# Substitutions in a nanobody against DELTA-thalatoxin-Avl1a-like

The target is DELTA-thalatoxin-Avl1a-like from Colossoma macropomum, possibly just one domain of it.

Target sequence: MPSDDDFTMHQRAMAAAAASTVLSSATLFGTSIEQISQSINTNRNVAIQFTNRSDGYILANPRTYTSSGECHCPPQPTIKNNSQEVCSFSKTTNALRGSVGILMYQILNNETEHVSQQANKLVILFSVPFDRNFHKNKFYLGIFEPNTNCNKALYKQIKKNKTTDPITRGKGTGSVITYSREGALVKGTMSAFGRSIIKIELWDE

Starting nanobody, numbered sequentially along the chain: DVQLVESGGGLVQPGGSLRLSCAASESDFALYRRAWYRQGPGEQRELVAVIRRSGSTVYADSVKGRFTISRDNAKNMVYLLMSNLRPEDTAVYYCNRSRNAPWGQGTQVTVSS

Predicted structure:
């Protein structure tokens, strides 16, 4: 359920975004994030929905790293203001390993034609474990410095809690985590299922 | 359908003050940041000030300490208090959420002796 306190405002914001004629890949096929999640042919996967509700920023130049599994539906190159996009990751078919990796986007200032080299980076680490009797879904959310690379070293640093940039760990229980930096505010949730859904919202602070 | 009506501009002497107002017809006004932009003669439109949803503010270096942006979410209003005005502040001033949203007509500020 969406937040009870702001449900009406959230519903109007979603309606306004739809009225702006900005279409996600799901709209092209008339498909919700839940339907996309169910269509992935594995029992360990994650569909990630991004909703950019900011006026000051766009998400661009995605990078991925997979510790296990693979990218299923690749992230869109750009997530514009007042738009919604979906990507997905899945375990490798017949592997005894889950879907674990990092998705990273540059957060570009919408007011200037420069400077991707100075852009902070949205970082999401997701973990949908294969052995769900002993391990639960989790994810990490943060905004990192421009020189951050999306690779195995970053993955290890996040998992060991050794990053220099702050990062917030969320449980795959639907609870909202929030992170803000330099005018950008990001909110995230993750569901508890093996066919998991992560929803990310980007806002102006 | 967002409509933006800027007002409060006029002719003022250097060192003077003006208060600009912007009425926005958005039903979700409080959910978004608000900003003032300006465009001088022969110049590109530039960002002057931003007020975020949180109430925090950011200013262009050229106006820091002289301009104050504020908002009234109950009335869907944005304000720009301009003090110690200089001839280089002469411009058409516009309010908006971002550079990429539709523009209003703006309000002319002229600083001249």
């Amino acid at each position: 359920m969406p937040s009870d306190d702001d449900f009406t405002m959230h519903q109007r914001a979603m309606a306004a975004a739809a009225a702006s004629t900005v279409l996600s890949s799901a709209t092209l096929f008339g498909t919700s994030i839940e339907q996309i999640s169910q269509s992935i042919n594995t029992n360990r996967n994650v569909a990630i929905q991004f909703t950019n509700r900011s006026d000051g920023y766009i998400l661009a130049n995605p990078r991925t790293y997979t510790s296990s599994g693979e990218c299923h539906c690749p992230p869109q190159p750009t997530i514009k203001n007042n738009s919604q996009e979906v990507c997905s990751f899945s375990k490798t078919t017949n592997a005894l390993r889950g879907s674990v990796g990092i998705l990273m986007y540059q957060i570009l200032n919408n007011e200037t034609e420069h400077v991707s080299q100075q852009a902070n980076k949205l970082v999401i680490l997701f973990s949908v474990p294969f052995d769900r009797n002993f391990h639960k879904n989790k994810f990490y959310l943060g905004i990192f410095e421009p020189n951050t690379n999306c690779n195995k070293a970053l993955y290890k640093q996040i998992k060991k809690n050794k990053t220099t940039d702050p990062i917030t760990r969320g449980k795959g229980t639907g609870s909202v985590i929030t992170y803000s930096r330099e005018g950008a505010l990001v909110k995230g949730t993750m569901s508890a299922f093996g066919r998991s859904i992560i929803k990310i919202e980007l806002w102006d602070e | 359908d967002v409509q933006l009506v800027e007002s409060g501009g006029g002719l003022v002497q250097p060192g003077g003050s003006l208060r600009l107002s912007c009425a926005a017809s958005e039903s979700d006004f409080a959910l978004y940041r608000r900003a003032w932009y300006r465009q001088g003669p022969g110049e590109q439109r530039e960002l002057v000030a931003v007020i975020r949803r949180s109430g925090s503010t950011v200013y262009a270096d050229s106006v820091k300490g002289r301009f104050t942006i504020s908002r009234d979410n109950a009335k869907n209003m944005v304000y720009l208090l301009m003090s110690n005005l200089r001839p280089e502040d002469t411009a058409v001033y516009y309010c908006n959420r971002s550079r990429n949203a539709p523009w209003g007509q703006g309000t002319q500020v002229t600083v001249s002796s």

All structures and binding effects below are computed predictions, and none is a laboratory measurement.

## Position 31 and the loop arginines

The first design combines L31T in CDR1 with V58E in CDR2, and predicted affinity is much lower than for the starting nanobody. Binder L31 only grazes target W203, and V58 has no lasting contact, yet the variant cannot be placed reliably on the target. The contacts don't explain so large a loss. The starting nanobody remains the current lead.

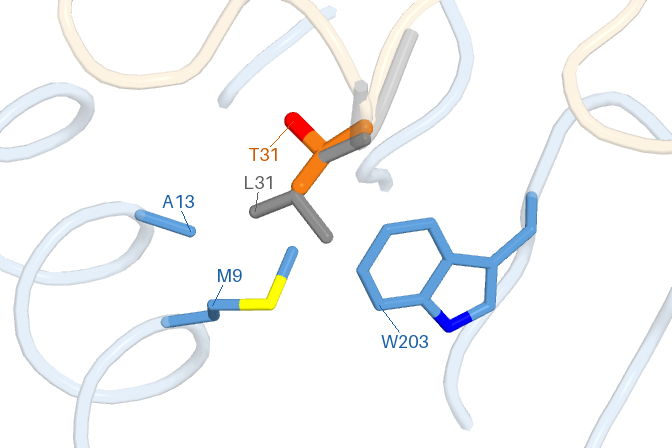
L31T laid onto the earlier pose near target M9, A13 and W203, with the old side chain gray, the new one orange and target residues blue. The close-ups each come from a single predicted structure, whose polar contacts are dashed; the discussion ignores those that don't recur across predictions.

With R97N in CDR3, predicted affinity drops sharply. Binder R97 rests against target D55 and forms a salt bridge with it, whereas the asparagine variant has no dependable binding pose. Asparagine is shorter and neutral, so it probably offers too little reach and charge for this acidic loop.

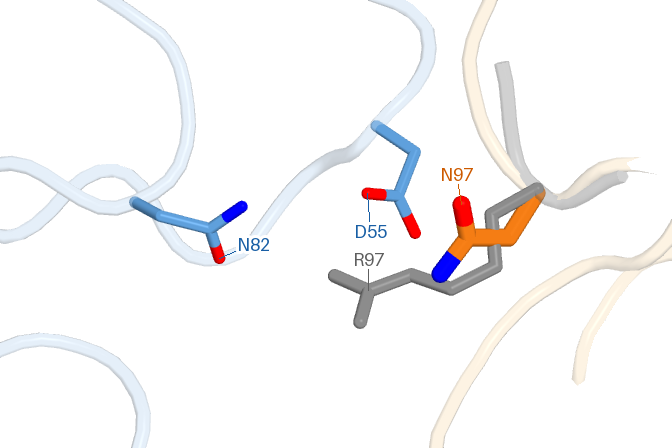
R97N superimposed on the earlier pose, with target D55 and N82.

L31T on its own gives lower predicted affinity, though the drop is smaller than with V58E alongside. The faint contact with target W203 gives way to an uncertain pose, which so minor a contact hardly explains. The comparison suggests that V58E adds a penalty of its own, perhaps by bringing negative charge to a binder facing an acidic surface.

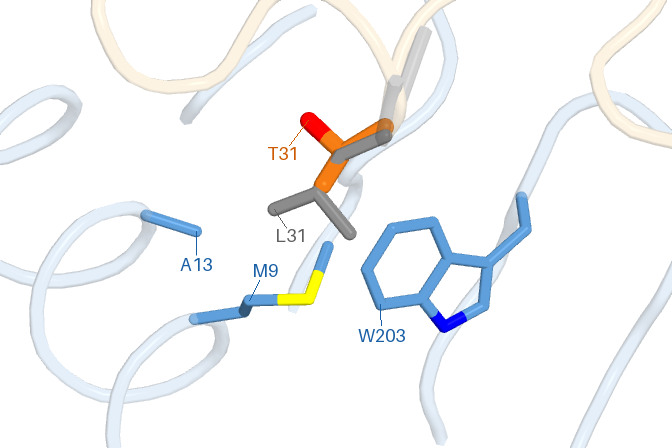
L31T overlaid on the earlier pose, beside target M9, A13 and W203.

R52L in CDR2 leaves predicted affinity much lower. Binder R52 lies against target G183 and E205, and with leucine no convincing complex emerges. A long, positive side chain is a natural neighbour for the target's E205, and a hydrocarbon one likely cannot stand in for it.

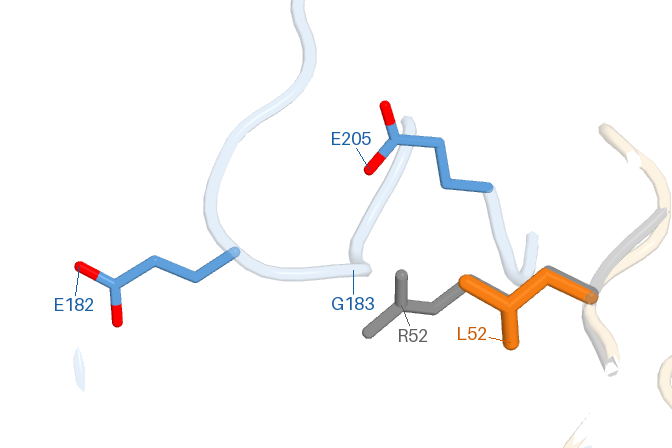
R52L placed on the earlier pose, with target E182, G183 and E205.

Next door, R53N also brings a large fall in predicted affinity. Binder R53 leans on target W203, hydrogen bonds to the backbone of D204 and pairs backbone to backbone with E205. The variant's placement is uncertain. Asparagine could in principle keep the backbone pairing, so the loss probably reflects arginine's side chain, which is long enough to cover a tryptophan while donating a hydrogen bond.

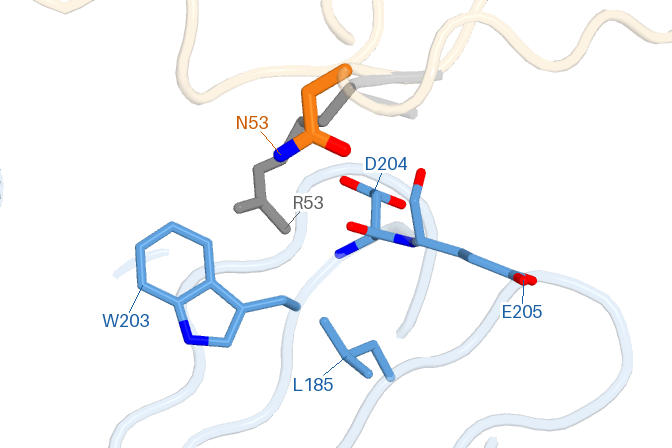
R53N laid onto the earlier pose among target L185, W203, D204 and E205.

For R33K in CDR1, predicted affinity is much lower. Binder R33 touches target D55 and D204 and forms a salt bridge with E111, but the lysine variant finds no reliable pose. Since lysine keeps the charge, shape seems to matter: arginine's broad, flat guanidinium group can engage several neighbours in a way that a compact amine cannot. None of these substitutions is kept.

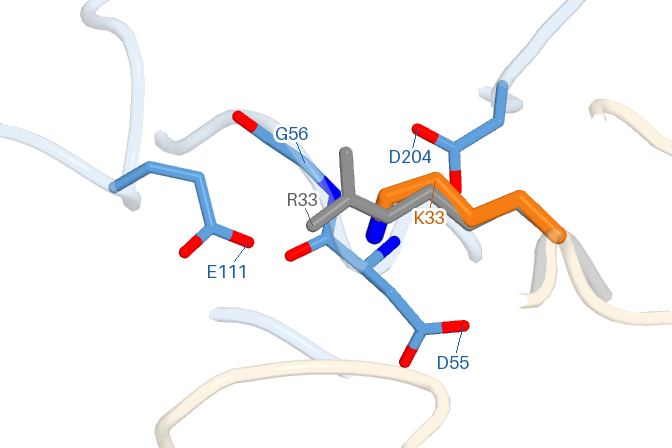
R33K superimposed on the earlier pose, with target D55, G56, E111 and D204.

## Position 32 and the neighbouring loops

Pairing Y32R in CDR1 with A101G in CDR3 gives much higher predicted affinity. Binder Y32 only brushes target R53 and D55. In a shifted pose, the new arginine forms a salt bridge with target D55 and hydrogen bonds to target N82 and the backbone of target R53. Binder position 101 has no stable contact before or after. The new polar bonds are the likelier source of the gain, though glycine could contribute by making CDR3 more flexible. This design becomes the current lead, with both substitutions carried forward.

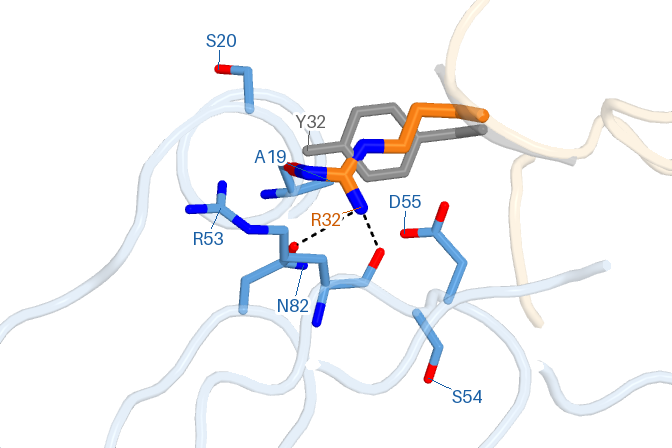
Y32R, with the old binder laid onto the new pose near target R53, D55 and N82.

R32V with N100L sends predicted affinity far below the current lead, and no trustworthy pose remains. Valine cannot make the side-chain bonds that binder R32 forms around target D55. In CDR3, binder N100 lightly touches target N81 and N110, polar neighbours to which leucine has little to offer. Either substitution could be responsible.

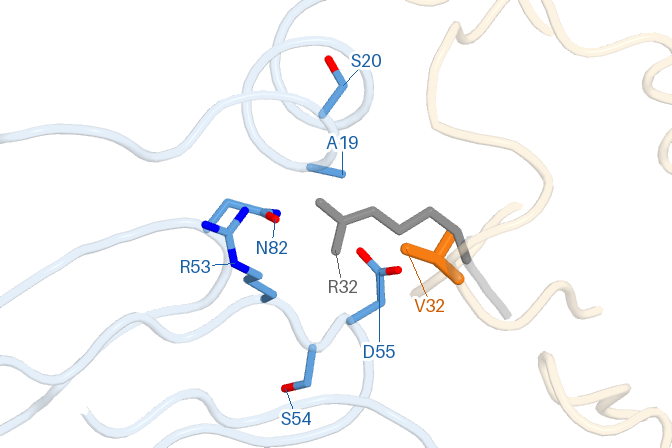
R32V overlaid on the earlier pose, with target R53, D55 and N82.

The combination of R52W, S98T and N100D has much lower predicted affinity and an unresolved binding mode. Tryptophan removes the positive charge beside target G183 and E205, threonine adds a branch where binder S98 sits against target D55, and aspartate brings negative charge near target N81 and N110. Together they make the binder less positive, which plausibly suits this site poorly, but their effects can't be separated.

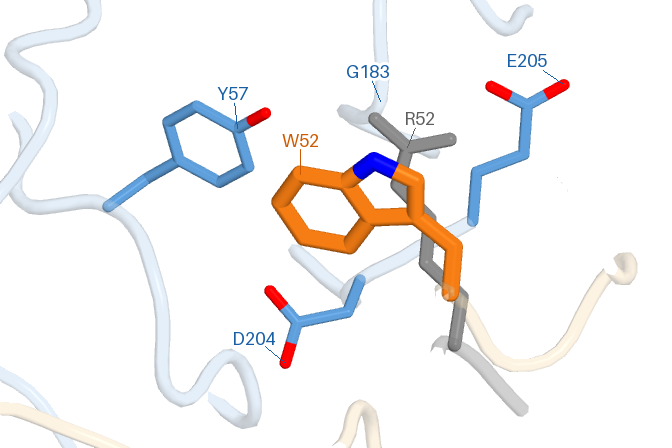
R52W shown with target Y57, G183, D204 and E205.

Predicted affinity is again much lower with R32L and R52A, and the binder cannot be positioned with confidence. Leucine gives up the salt bridge to target D55, while alanine removes most of the side chain that meets target G183 and E205. Losing positive charge beside both acidic residues is a likely cause. The Y32R, A101G design stays the current lead.

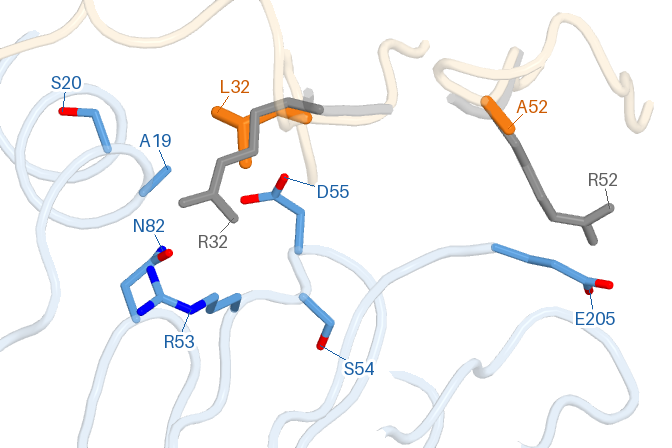
R32L and R52A placed on the earlier pose, with target R53, D55, N82 and E205.

## CDR3 and the start of CDR1

R99H together with P102F, both in CDR3, lowers predicted affinity substantially. In the current lead, binder R99 only skims target N110 and E111. Histidine sits more firmly against E111, while position 102 stays clear of the target.

The pose moves, however. Binder R53 gains contact with target L185 and E205 but comes close to the like charge of target K187. Binder R32 loses its hydrogen bond to target N82, and binder R33 and Y37 lose their close fit against target D55 and E111, respectively. The local gain appears to be outweighed by these changes elsewhere.

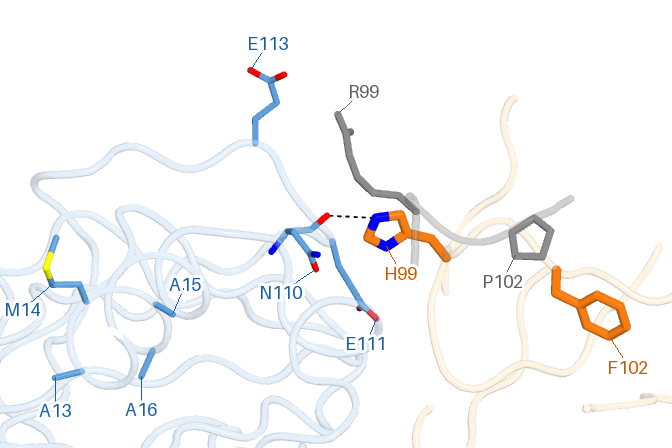
R99H and P102F, with target residues including N110, E111 and E113.

L31T, now made on the current lead, leaves predicted affinity essentially unchanged. The pose shifts, but threonine just brushes target W203, as leucine does. The same substitution was costly in the starting nanobody, so its effect evidently depends on the surrounding sequence. It is not adopted here.

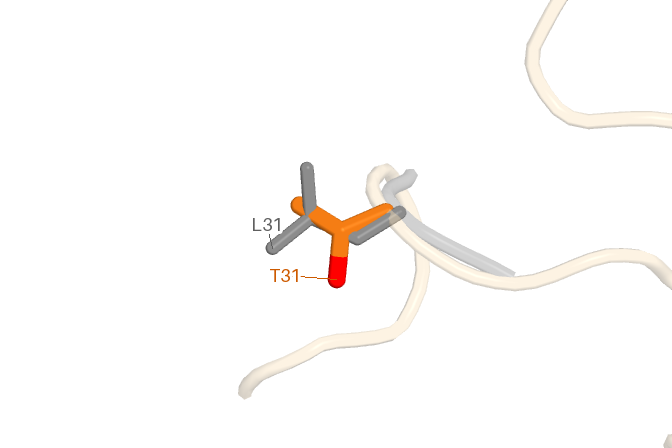
L31T, with no target residue near enough to be drawn.

With R97Y, predicted affinity is much lower. Binder R97 still lies against target D55 and forms its salt bridge in the current lead, whereas the tyrosine variant has no credible pose. A small amide and a large aromatic ring have now both fared poorly here, suggesting a preference for a long, flexible, positive side chain.

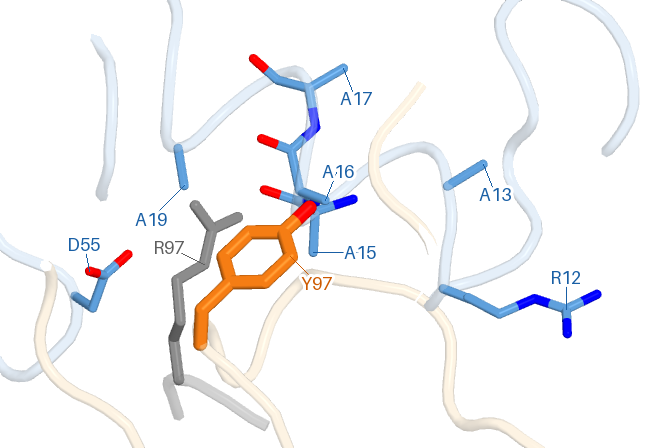
R97Y laid onto the earlier pose, with target residues including R12, A16 and D55.

## CDR1 and CDR2 around the target's acidic residues

L31E plus R32G produces a steep decline in predicted affinity. The binder shifts, and glutamate loses the slight contact leucine had with target W203. Glycine keeps only a trace of contact with target D55, without arginine's salt bridge or hydrogen bonds. That loss is the most visible explanation, though the added negative charge may hurt too.

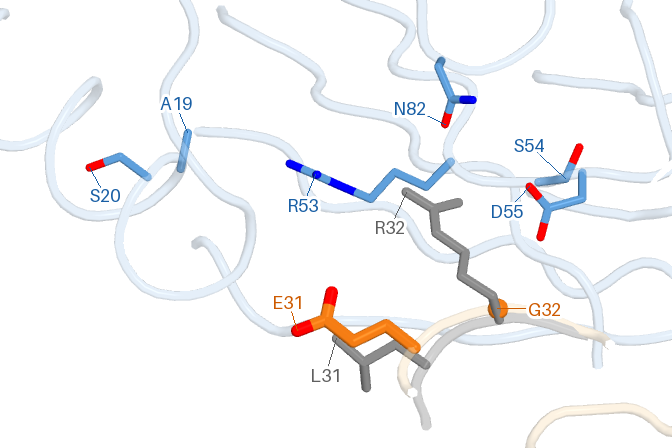
R32G and L31E, with target residues including R53, D55 and N82.

R32H by itself gives higher predicted affinity. In an adjusted pose, the salt bridge to target D55 and the bonds to target R53 and N82 are gone, and histidine instead hydrogen bonds to D55 and fits against it. Histidine is mostly neutral at physiological pH, so this position apparently needs a well-placed polar partner for D55 more than a full charge. R32H is carried forward in the new current lead.

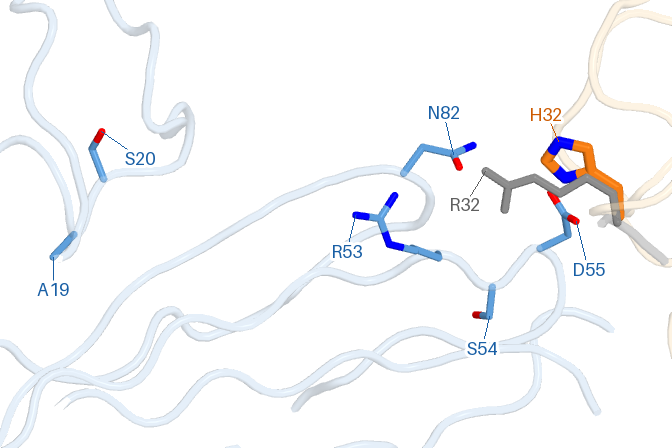
R32H shown with target residues including R53, D55 and N82.

Combining R53V and S54D in CDR2 makes predicted affinity much lower, with no well-defined complex. Valine is probably too short to cover target W203, and its side chain cannot bond to the backbone of target D204. Binder S54 has only a glancing contact with target E205, where aspartate could be repelled. The result agrees with R53N, although it doesn't isolate either substitution.

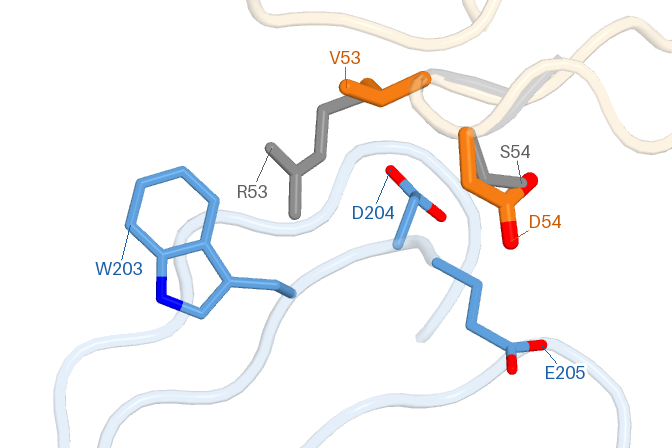
R53V and S54D superimposed on the earlier pose, with target W203, D204 and E205.

A design carrying H32Y, R33Y and S54T has far lower predicted affinity and no settled pose. Histidine's hydrogen bond to target D55 is traded for the original tyrosine, which hardly engaged that residue. Binder R33, here touching target G56 and D204, gives up the charge needed for its salt bridge with target E111. S54T is a mild change near target E205. Given R33K, losing that arginine may be enough, but the blame could be shared.

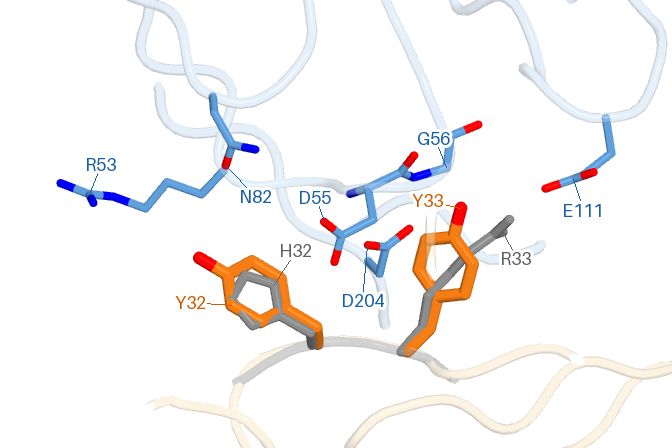
R33Y and H32Y overlaid on the earlier pose, with target residues including D55, G56, E111 and D204.

With L31T, R34H and G101Q together, predicted affinity is higher. Threonine regains a light touch on target W203, which binder L31 lacks in the current lead. Positions 34 and 101 make no persistent contact before or after.

The larger changes are elsewhere. Binder R33 gains a backbone hydrogen bond to target D55, binder R52 a salt bridge with target E205, and binder S98 a hydrogen bond to target N110. Binder R97 still touches target D55 but loses its salt bridge, so that bond alone cannot explain why arginine is preferred there. The substitutions may act indirectly by reshaping the loops, and none can be credited individually. All are kept.

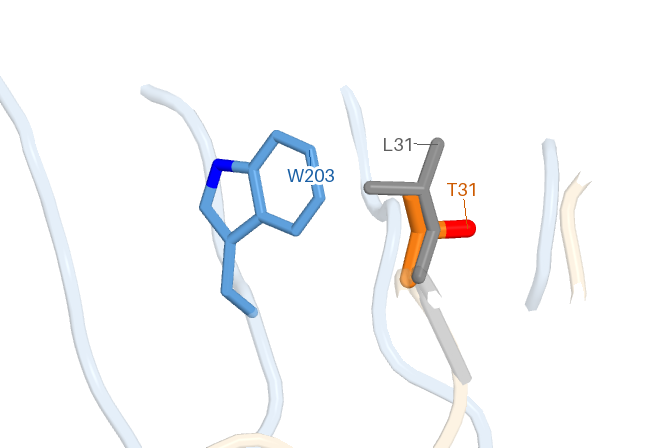
L31T shown with target W203.

## What the target wants from a binder

That last design is the best overall, with much higher predicted affinity than the start and a confidently modelled interface. Its net substitutions are L31T, Y32H, R34H and A101Q.

Final nanobody: DVQLVESGGGLVQPGGSLRLSCAASESDFATHRHAWYRQGPGEQRELVAVIRRSGSTVYADSVKGRFTISRDNAKNMVYLLMSNLRPEDTAVYYCNRSRNQPWGQGTQVTVSS

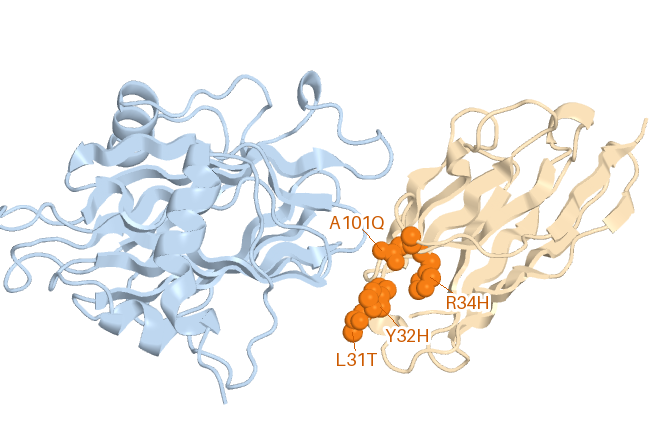
The whole final complex, with the target pale blue, the binder pale orange and the side chains that differ from the start as orange spheres.

The predictions favor positive and hydrogen-bonding side chains arranged around the target's acidic loop residues. Target D55 is the hub, met by binder H32, R33, R97 and S98. Position 32 does best with histidine, with arginine next, and position 97 prefers arginine to asparagine or tyrosine.

Target E111 takes salt bridges from binder R33 and R99, with a hydrogen bond from framework Y37 and contact from L47. Even lysine is a poor replacement for R33. At target W203, D204 and E205, the predictions favor arginine at both binder positions 52 and 53, the first for pairing with E205 and the second for covering W203 and bonding to the backbone. Small polar residues at binder positions 98 and 100 suit target N110 and N81.

The predictions argue against replacing the arginines at 33, 52, 53 and 97, and against nonpolar residues or glycine at 32. Every design that adds an acidic residue also fares poorly, though always alongside other substitutions. Binder positions 31, 34 and 101 make little or no contact and leave room for tuning, but each change there needs judging in its own sequence background.